# Designing an antibody Fv against a Salmonella transmembrane regulator

Target, a transmembrane regulator from Salmonella enterica I (possibly a single domain): MSQNNYLIDKRVILDCERMTLSCAGESITISESERSLLIAFYEGLFKKDDLINYVWGRKGVVVSDASYYKLINQLRGSFDKIGLKGASVVTRPRVGVLLSVSIETVE

Starting Fv: VH: DVQLVESGGGLVQPGGSRKLSCSASGFTVSDDQMHWVRQAPEKGLEWVAYILRGANFAYYADTVKGRFTISRDDPKNTLFLQMTSLRSEDTAMYYCVRNHKGKGLREDYFWGQGTTLTVSS VL: DIVMTQATSSVPVTPGESVSISCRSSKSLELLKNINRLYWFLQRPGQSPQLLIYRASNRASGVPDRFSGSGSGTAFTLTISRLEAEDVGVYYCMQNLDQRHTFGAGTKLELK

A model of the two together, with the target as the first chain:
Amino acid sequence: MSQNNYLIDKRVILDCERMTLSCAGESITISESERSLLIAFYEGLFKKDDLINYVWGRKGVVVSDASYYKLINQLRGSFDKIGLKGASVVTRPRVGVLLSVSIETVE
Amino acid sequence: DVQLVESGGGLVQPGGSRKLSCSASGFTVSDDQMHWVRQAPEKGLEWVAYILRGANFAYYADTVKGRFTISRDDPKNTLFLQMTSLRSEDTAMYYCVRNHKGKGLREDYFWGQGTTLTVSS
Amino acid sequence: DIVMTQATSSVPVTPGESVSISCRSSKSLELLKNINRLYWFLQRPGQSPQLLIYRASNRASGVPDRFSGSGSGTAFTLTISRLEAEDVGVYYCMQNLDQRHTFGAGTKLELK
Repeated sequence: MSQNNYLIDKRVILDCERMTLSCAGESITISESERSLLIAFYEGLFKKDDLINYVWGRKGVVVSDASYYKLINQLRGSFDKIGLKGASVVTRPRVGVLLSVSIETVE
Repeated sequence: DVQLVESGGGLVQPGGSRKLSCSASGFTVSDDQMHWVRQAPEKGLEWVAYILRGANFAYYADTVKGRFTISRDDPKNTLFLQMTSLRSEDTAMYYCVRNHKGKGLREDYFWGQGTTLTVSS
Repeated sequence: DIVMTQATSSVPVTPGESVSISCRSSKSLELLKNINRLYWFLQRPGQSPQLLIYRASNRASGVPDRFSGSGSGTAFTLTISRLEAEDVGVYYCMQNLDQRHTFGAGTKLELK
């Protein structure tokens, strides 16, 4: 069965099979890690260790903190490219990393 | 119709083991976050554990961590709570709970009828 | 763990009146602006709990509009306007801000 697709900020579609973000006829490709990170935000995860564990740990992959910070920056870049602000991926010191925009499943 | 039917409770001696089951219908167990919540006699609600969608990625209350394991069997559409090293404090009604996140950011929690576990000599 | 406090354990009520139930958290439940991870459940006598309010102020499916939720941060209120006899039971607040959920001790509404 296909993975669910997601609607971000009520206007950007995450297509999990194609690994794309799309809005108003424009589309960009994102990485598997970026897709997983968005899904982790949907699941309600925001703490660094929980995000790392969801994106990599549950698949048996061990990564450095540098990989985590790089992924956050990659997602911000992808958001800028599709017309979501990169600042929508919010770092809150001593709390974690969050989306400041909505994310929900689509049918 | 969404239905959740818990089973496997009953009387168990301290130090014993028991596996609770929750048979689900009307939805696919691996598509939603699933929880166990318990209620000791004449007491309030206490969250026990939950498991994320599609994966065996789970979180536990401190009071049960290391003794309880939440899991599911996708072919049987069934959620489990494996309990070991049981204590009298684990005596409670155990509820299976589905947290469904729907369209438009709607959330629902569906609760089963519960199954009673009694840990006593 | 985040401690959820319902200071009032029991409230005698009469059908038709408006009633408010308070819940406080030991830590802010506001994950982002206007997003509070606070939930209200009702357990009627002899029944399993049911969800009334999600994320502080949103009514769950099938919940009458006489139930409303408000508050943010560390202080939350459930209000029942024009209370009906079937609204008696125990009301619990719950937080799911982090992965380890916690409930308040409950507030029982009983007919006078």

The site spans a helix bearing Tyr42 and Glu43, the Gly44–Lys47 loop, a helix bearing Asp50 and Tyr54, and strands bearing Arg92, Leu98 and Glu104. Binder residues are marked HC (heavy chain) or LC (light chain), and unmarked residues are the target's. Numbering is sequential along each chain. All structures and binding effects here are computed predictions, not experimental measurements.

## The Leu45–Lys47 loop and nearby strands

Trial 1 makes HC Leu105Gln and LC Leu31Trp. The HC leucine rests against Ser102 and Glu104, while the LC leucine contacts Phe46 and Leu98 and hydrogen-bonds to Arg92 through its backbone. Predicted affinity decreases sharply, so the starting Fv remains the parent sequence. The variant has no reliable binding position. Tryptophan may be too bulky, or glutamine too polar, to replace leucine.

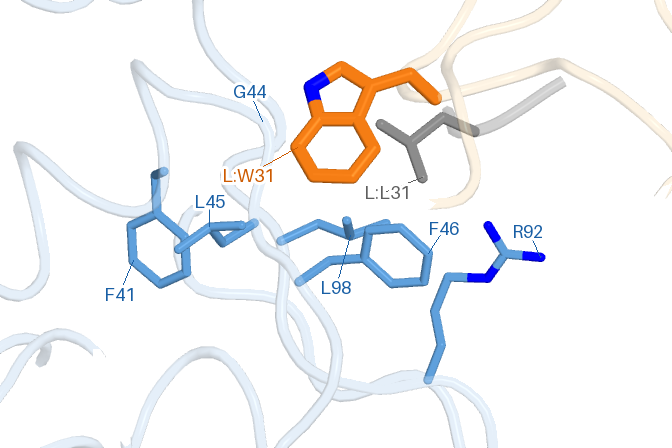
LC Leu31Trp near Phe46, Arg92 and Leu98, with the old side chain gray, the new one orange and target residues blue. Each close-up shows one of several predicted models, with close polar atoms joined by dashes; the text goes by what most predictions agree on, which may be fewer bonds.

Trial 2 pairs HC Tyr59Trp with LC Asp98Gly. The tyrosine lies against Leu45 and hydrogen-bonds to Asp50, and the LC aspartate grazes Lys47. The modelled interaction gets much weaker, and both changes are dropped. The new contacts are uncertain, but losing the tyrosine hydroxyl or loosening CDR-L3 with glycine could be responsible.

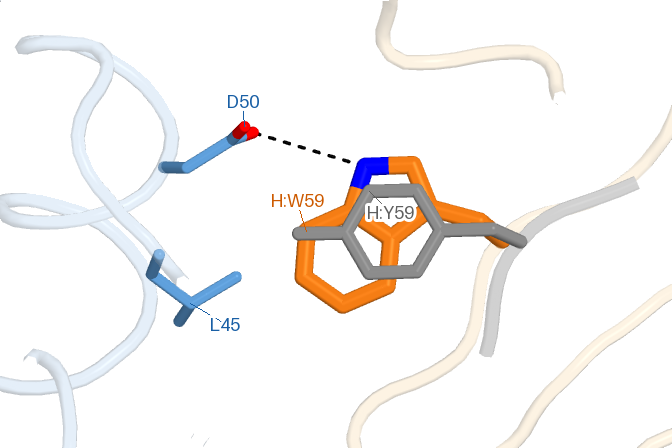
HC Tyr59Trp beside Leu45 and Asp50.

Trial 3 tests HC Lys103Arg and LC Asp98Ser. The lysine only brushes Glu104 and Glu107, as the aspartate does Lys47. Predicted affinity falls steeply, leaving the parent sequence in place. No dependable complex emerges, and such faint original contacts do not explain so large a loss.

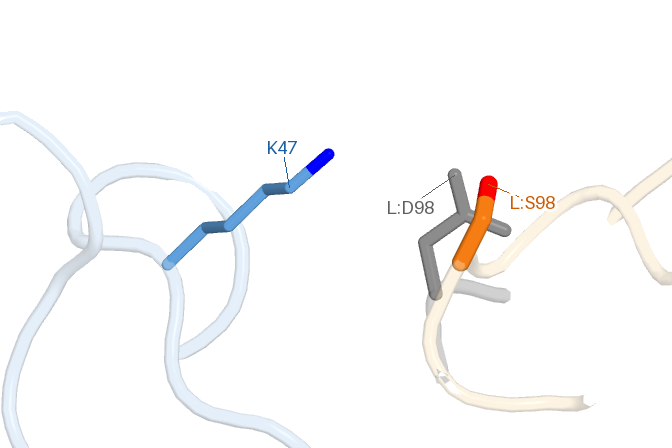
LC Asp98Ser near Lys47, overlaid on the parent's pose.

## The heavy chain and the target helices

Trial 4 combines HC Leu52Lys, HC Gly102Pro and HC Leu105Met. HC Leu52 sits against Glu43 and Tyr54, the glycine has no lasting contact, and HC Leu105 meets Ser102 and Glu104. The modelled interaction becomes far weaker, and the set is discarded. The Fv cannot be placed with confidence. Partly burying a lysine may be costly even beside an acid, though either CDR-H3 change could also contribute.

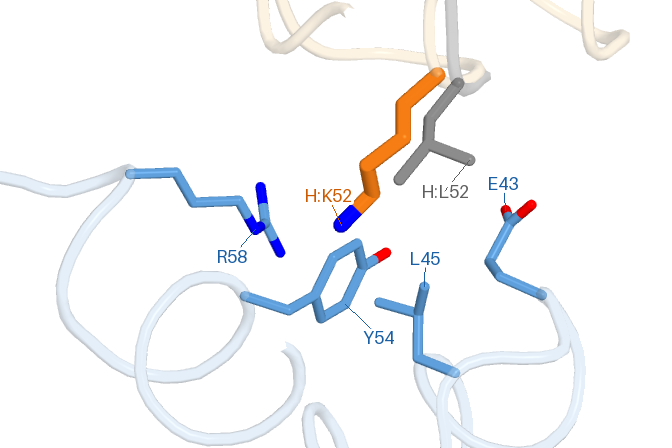
HC Leu52Lys near Glu43, Leu45 and Tyr54, overlaid on the parent's pose.

Trial 5 introduces HC Arg53Leu and LC Asp98Asn. The arginine lies along Tyr42 and Glu43, forms a salt bridge with Glu43 and hydrogen-bonds to Tyr6. The aspartate skims Lys47. A large decrease in predicted affinity follows, and neither change is kept. The bound arrangement is unresolved. Leucine cannot supply arginine's polar bonds, a plausible cause, but every variant replacing LC Asp98 has also fared badly.

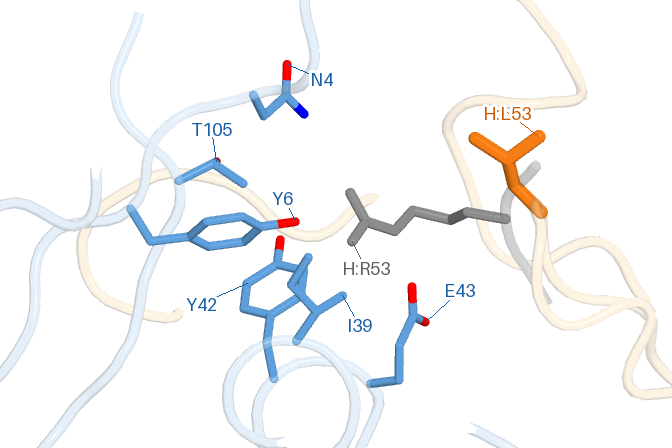
HC Arg53Leu near Tyr6, Tyr42 and Glu43, overlaid on the parent's pose.

Trial 6 makes HC Phe57Ser and HC Lys101Ile. The phenylalanine touches Asn53 and Tyr54, while the lysine leans on Tyr42 and hydrogen-bonds to its backbone. The modelled interaction weakens greatly, so the parent sequence stands. No new contacts can be trusted. Serine probably gives up useful nonpolar surface, and an isoleucine side chain cannot donate a hydrogen bond.

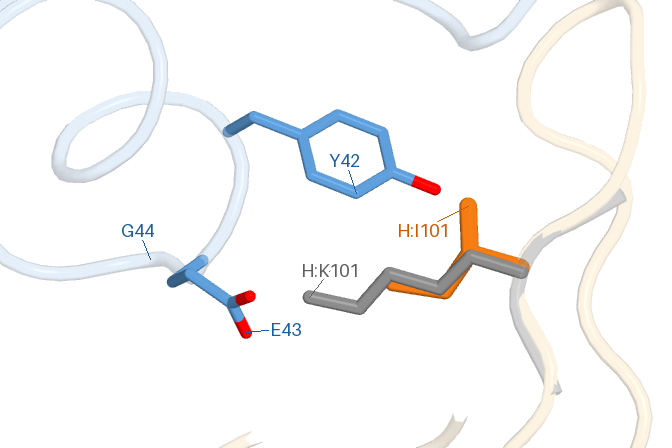
HC Lys101Ile near Tyr42, Glu43 and Gly44, overlaid on the parent's pose.

Trial 7 combines HC Gly54Arg, HC Phe57Ile and HC Lys103Pro. The glycine has no consistent partner, the phenylalanine touches Asn53 and Tyr54, and the lysine brushes Glu104 and Glu107. Predicted affinity increases, and all three changes enter the parent sequence. HC Arg54 reaches Met1, HC Ile57 meets Tyr54 and Arg58, and HC Pro103 rests on Glu107. HC Arg53 also gains a hydrogen bond to Asn4. A wider footprint or a stiffer CDR-H3 may help, but the contributions cannot be separated.

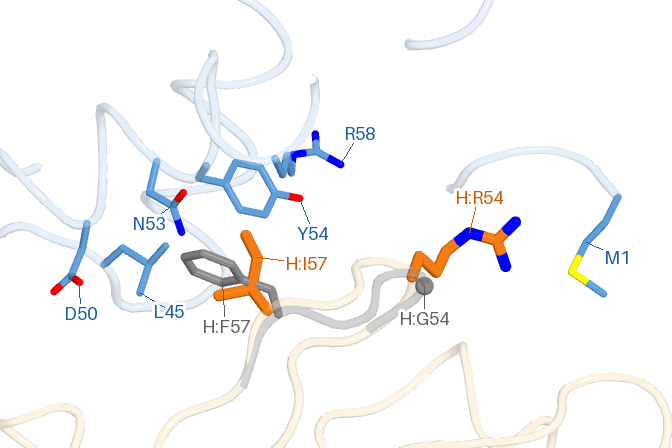
HC Phe57Ile and HC Gly54Arg with Met1, Asn53, Tyr54 and Arg58.

Trial 8 tests HC Arg53Tyr and HC Leu105Phe. The arginine bonds to Asn4, Tyr6 and Glu43 and lies against Tyr42, while the leucine contacts Ser102 and Glu104. Predicted affinity drops far below that of the parent sequence, which is retained. No clear binding mode appears. Loss of the Glu43 salt bridge is again a likely factor, although the added phenylalanine may also fit poorly.

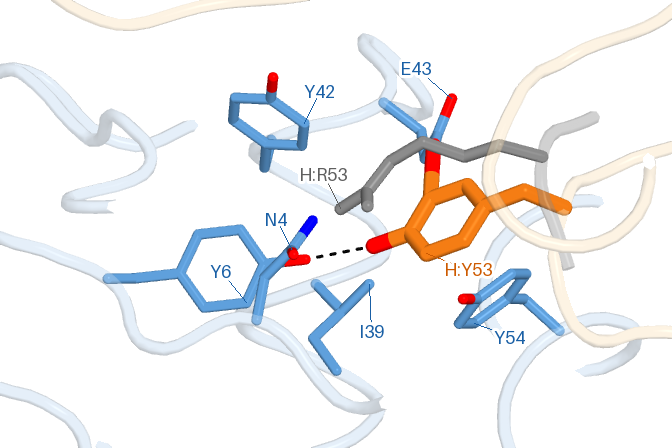
HC Arg53Tyr among Asn4, Tyr6, Tyr42 and Glu43.

## The light-chain patch and the Arg58 edge

Trial 9 pairs LC Lys33Asn with LC Leu97Tyr. The lysine makes no persistent contact, and the leucine touches Phe46. The modelled interaction gets stronger, and both changes carry forward. LC Asn33 hydrogen-bonds to the Ser100 backbone and LC Tyr97 stays against Phe46. LC Leu32 picks up Val90, while LC Gln99 loses its hydrogen bond to the Gly44 backbone. The new bond, aromatic packing or both may outweigh that loss.

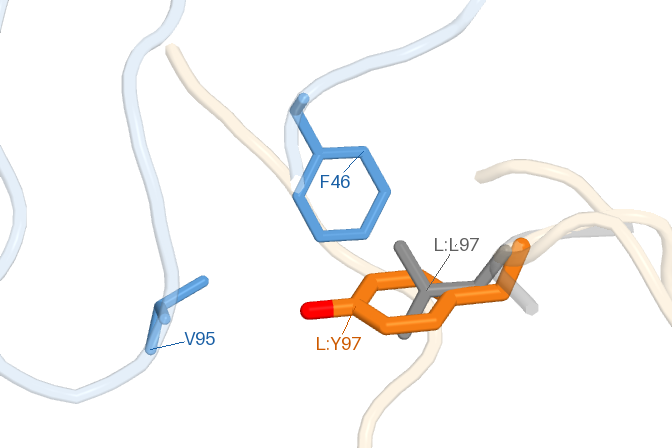
LC Leu97Tyr beside Phe46 and Val95.

Trial 10 introduces HC Gly104His and LC Leu32Ile. The glycine's backbone hydrogen-bonds to Glu104, and the leucine contacts Val90, Leu98 and Ser100. Predicted affinity is essentially unchanged, and the parent sequence stays. The histidine keeps the backbone bond, the isoleucine adds Arg92 to the existing contacts, and HC Tyr59 regains its original contact with Leu45. A bond that needs no side chain and a swap between similar hydrophobic residues may explain the tolerance.

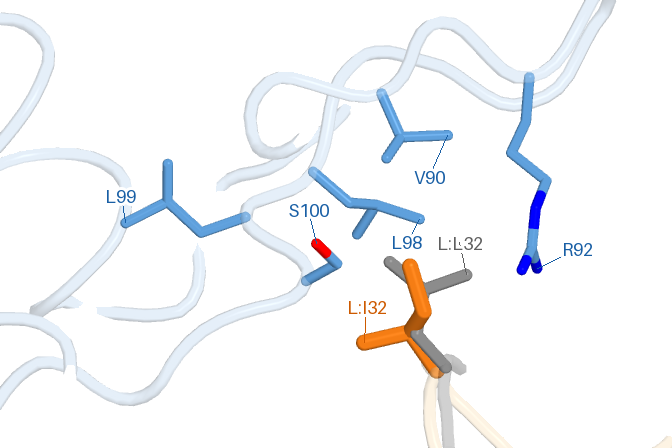
LC Leu32Ile among Val90, Arg92, Leu98 and Ser100.

Trial 11 makes HC Ile57Val and LC Gln99Thr. The isoleucine meets Tyr54 and Arg58, and the glutamine rests on Leu45. Predicted affinity increases, making this variant the parent sequence. HC Val57 keeps only Arg58, LC Thr99 just grazes Leu45 and Asp50, and HC Tyr59 settles against Leu45. Shorter neighbours may give that tyrosine room, but the same contact appears in trial 10 without benefit, so the contacts do not fully explain the gain.

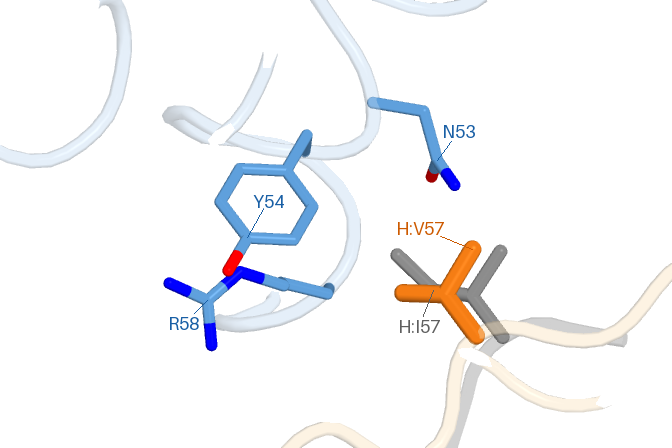
HC Ile57Val near Asn53, Tyr54 and Arg58.

## The target's N-terminus, Glu43 and Asp50

Trial 12 tests HC Arg54Phe and LC Tyr97Arg. HC Arg54 now hydrogen-bonds to Asn4 and the Ser2 backbone, and the tyrosine lies against Phe46. The modelled interaction gets much weaker, and the pair is set aside. The Fv's placement is uncertain. Phenylalanine cannot reproduce those hydrogen bonds, and a charge may be unwelcome beside Phe46.

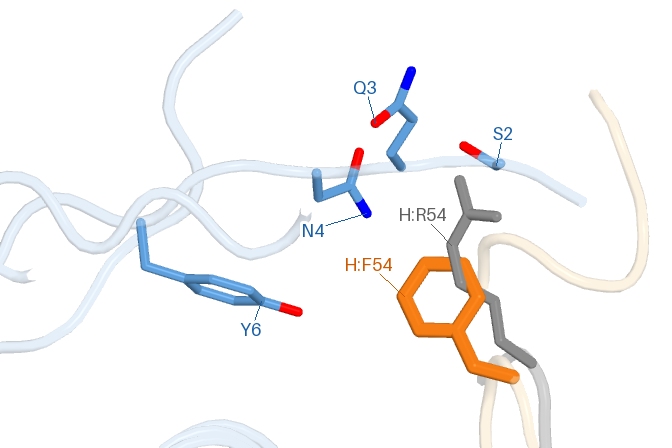
HC Arg54Phe near Ser2, Gln3, Asn4 and Tyr6.

Trial 13 combines HC Leu52Val, HC Arg53His and LC Arg37Ile. The leucine touches Glu43 and Tyr54, and HC Arg53 engages Tyr6, Tyr42 and Glu43. LC Arg37 rests on Gly44 and hydrogen-bonds to its backbone. Predicted affinity decreases greatly, and nothing carries forward. The valine loses Tyr54, and the isoleucine has no stable contact. The histidine touches Tyr42 and hydrogen-bonds to Tyr6 and Glu43 but forms no salt bridge, while HC Gln33 loses its bond to the Glu43 backbone. Together, the shorter side chains appear to loosen the hold on Glu43 and Gly44.

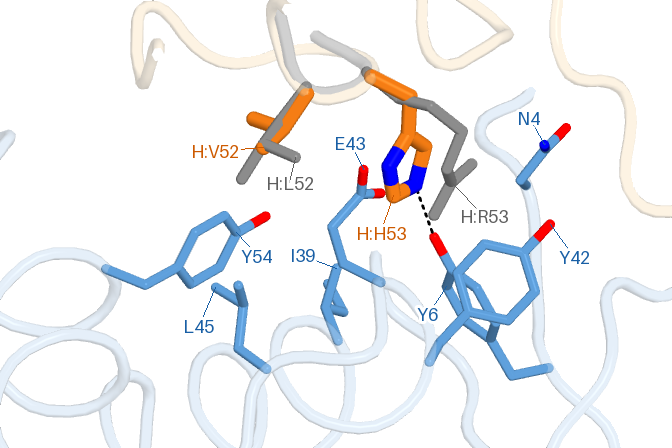
HC Arg53His and HC Leu52Val with Tyr6, Tyr42, Glu43 and Tyr54.

Trial 14 introduces HC Gln33Tyr, HC Arg54His and LC Tyr97Lys. The glutamine hydrogen-bonds to the side chain and backbone of Glu43, the arginine bonds to Ser2 and Asn4, and LC Tyr97 contacts Phe46. The result is a far weaker modelled interaction, so the parent sequence holds. With no reliable complex, the cause is open. Disrupted hydrogen bonds and another charge next to Phe46 are both candidates.

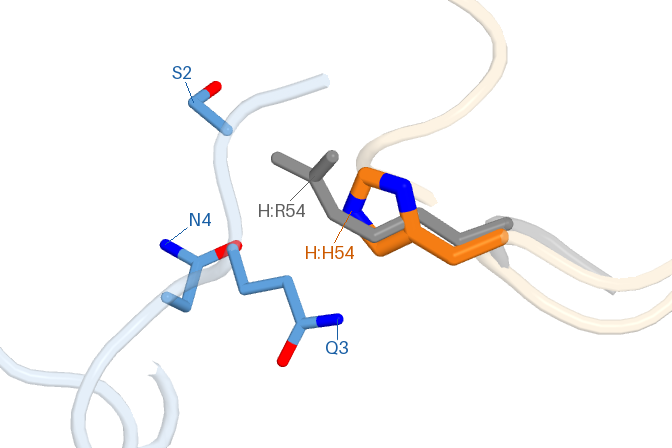
HC Arg54His near Ser2, Gln3 and Asn4, overlaid on the parent's pose.

Trial 15 pairs HC Tyr59Arg with LC Leu32Ile. The tyrosine contacts Leu45 and hydrogen-bonds to Asp50, while the LC leucine meets Val90, Arg92, Leu98 and Ser100. Predicted affinity decreases sharply, and both changes are dropped. HC Arg59 forms a salt bridge with Asp50 but leaves Leu45, and the isoleucine keeps only Val90 and Ser100. HC Gln33 loses its bonds to Glu43, and a like-charge approach between LC Lys27 and Lys47 disappears. Because LC Leu32Ile is tolerated in trial 10, the arginine is the likelier cause: its salt bridge may not compensate for the missing ring.

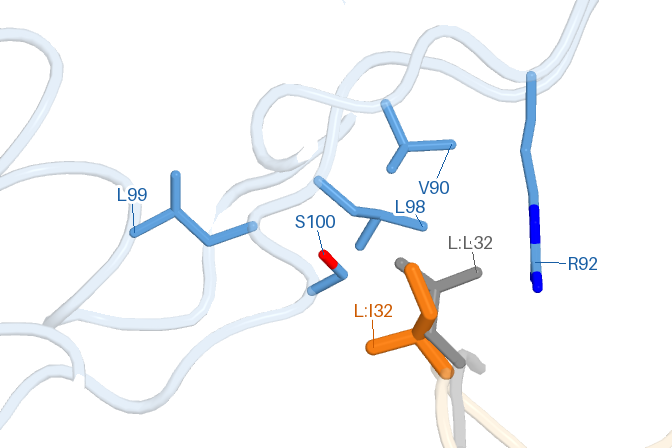
LC Leu32Ile with Val90, Arg92, Leu98 and Ser100.

## The whole interface

The best design, from trial 11: VH: DVQLVESGGGLVQPGGSRKLSCSASGFTVSDDQMHWVRQAPEKGLEWVAYILRRANVAYYADTVKGRFTISRDDPKNTLFLQMTSLRSEDTAMYYCVRNHKGPGLREDYFWGQGTTLTVSS VL: DIVMTQATSSVPVTPGESVSISCRSSKSLELLNNINRLYWFLQRPGQSPQLLIYRASNRASGVPDRFSGSGSGTAFTLTISRLEAEDVGVYYCMQNYDTRHTFGAGTKLELK

It carries HC Gly54Arg, HC Phe57Val, HC Lys103Pro, LC Lys33Asn, LC Leu97Tyr and LC Gln99Thr. Its predicted affinity is far higher than the starting Fv's, and its interface is modelled with confidence.

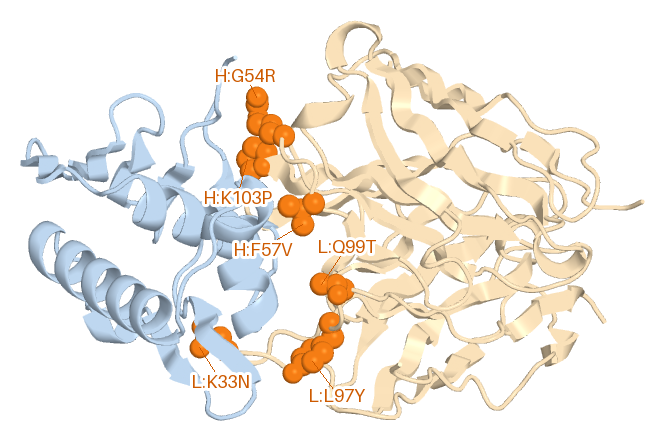
The whole final complex, with the target pale blue, the binder pale orange and side chains that differ from the start as orange spheres.

Every trial alters several residues, so preferences at single positions are inferences. Around Tyr42–Gly44, the predictions favor long polar side chains: HC Arg53 for the Glu43 salt bridge, and HC Gln33, HC Lys101 and LC Arg37 as hydrogen-bond donors. They favor leucine at HC 52, HC 105 and LC 31, leucine or perhaps isoleucine at LC 32, and a tyrosine at HC 59 that serves both Leu45 and Asp50. Phe46 appears to suit an uncharged partner such as LC Tyr97.

At the edges, the predictions favor HC Arg54 toward the target's N-terminus, a small aliphatic residue at HC 57, proline at HC 103, and LC Asn33 beside Ser100. They also favor keeping LC Asp98, which forms a salt bridge with Lys47 in the final model. They disfavor replacing HC Arg53, adding bulk at LC 31, and placing a positive charge at HC 52, HC 59 or LC 97, even where a target acid lies nearby.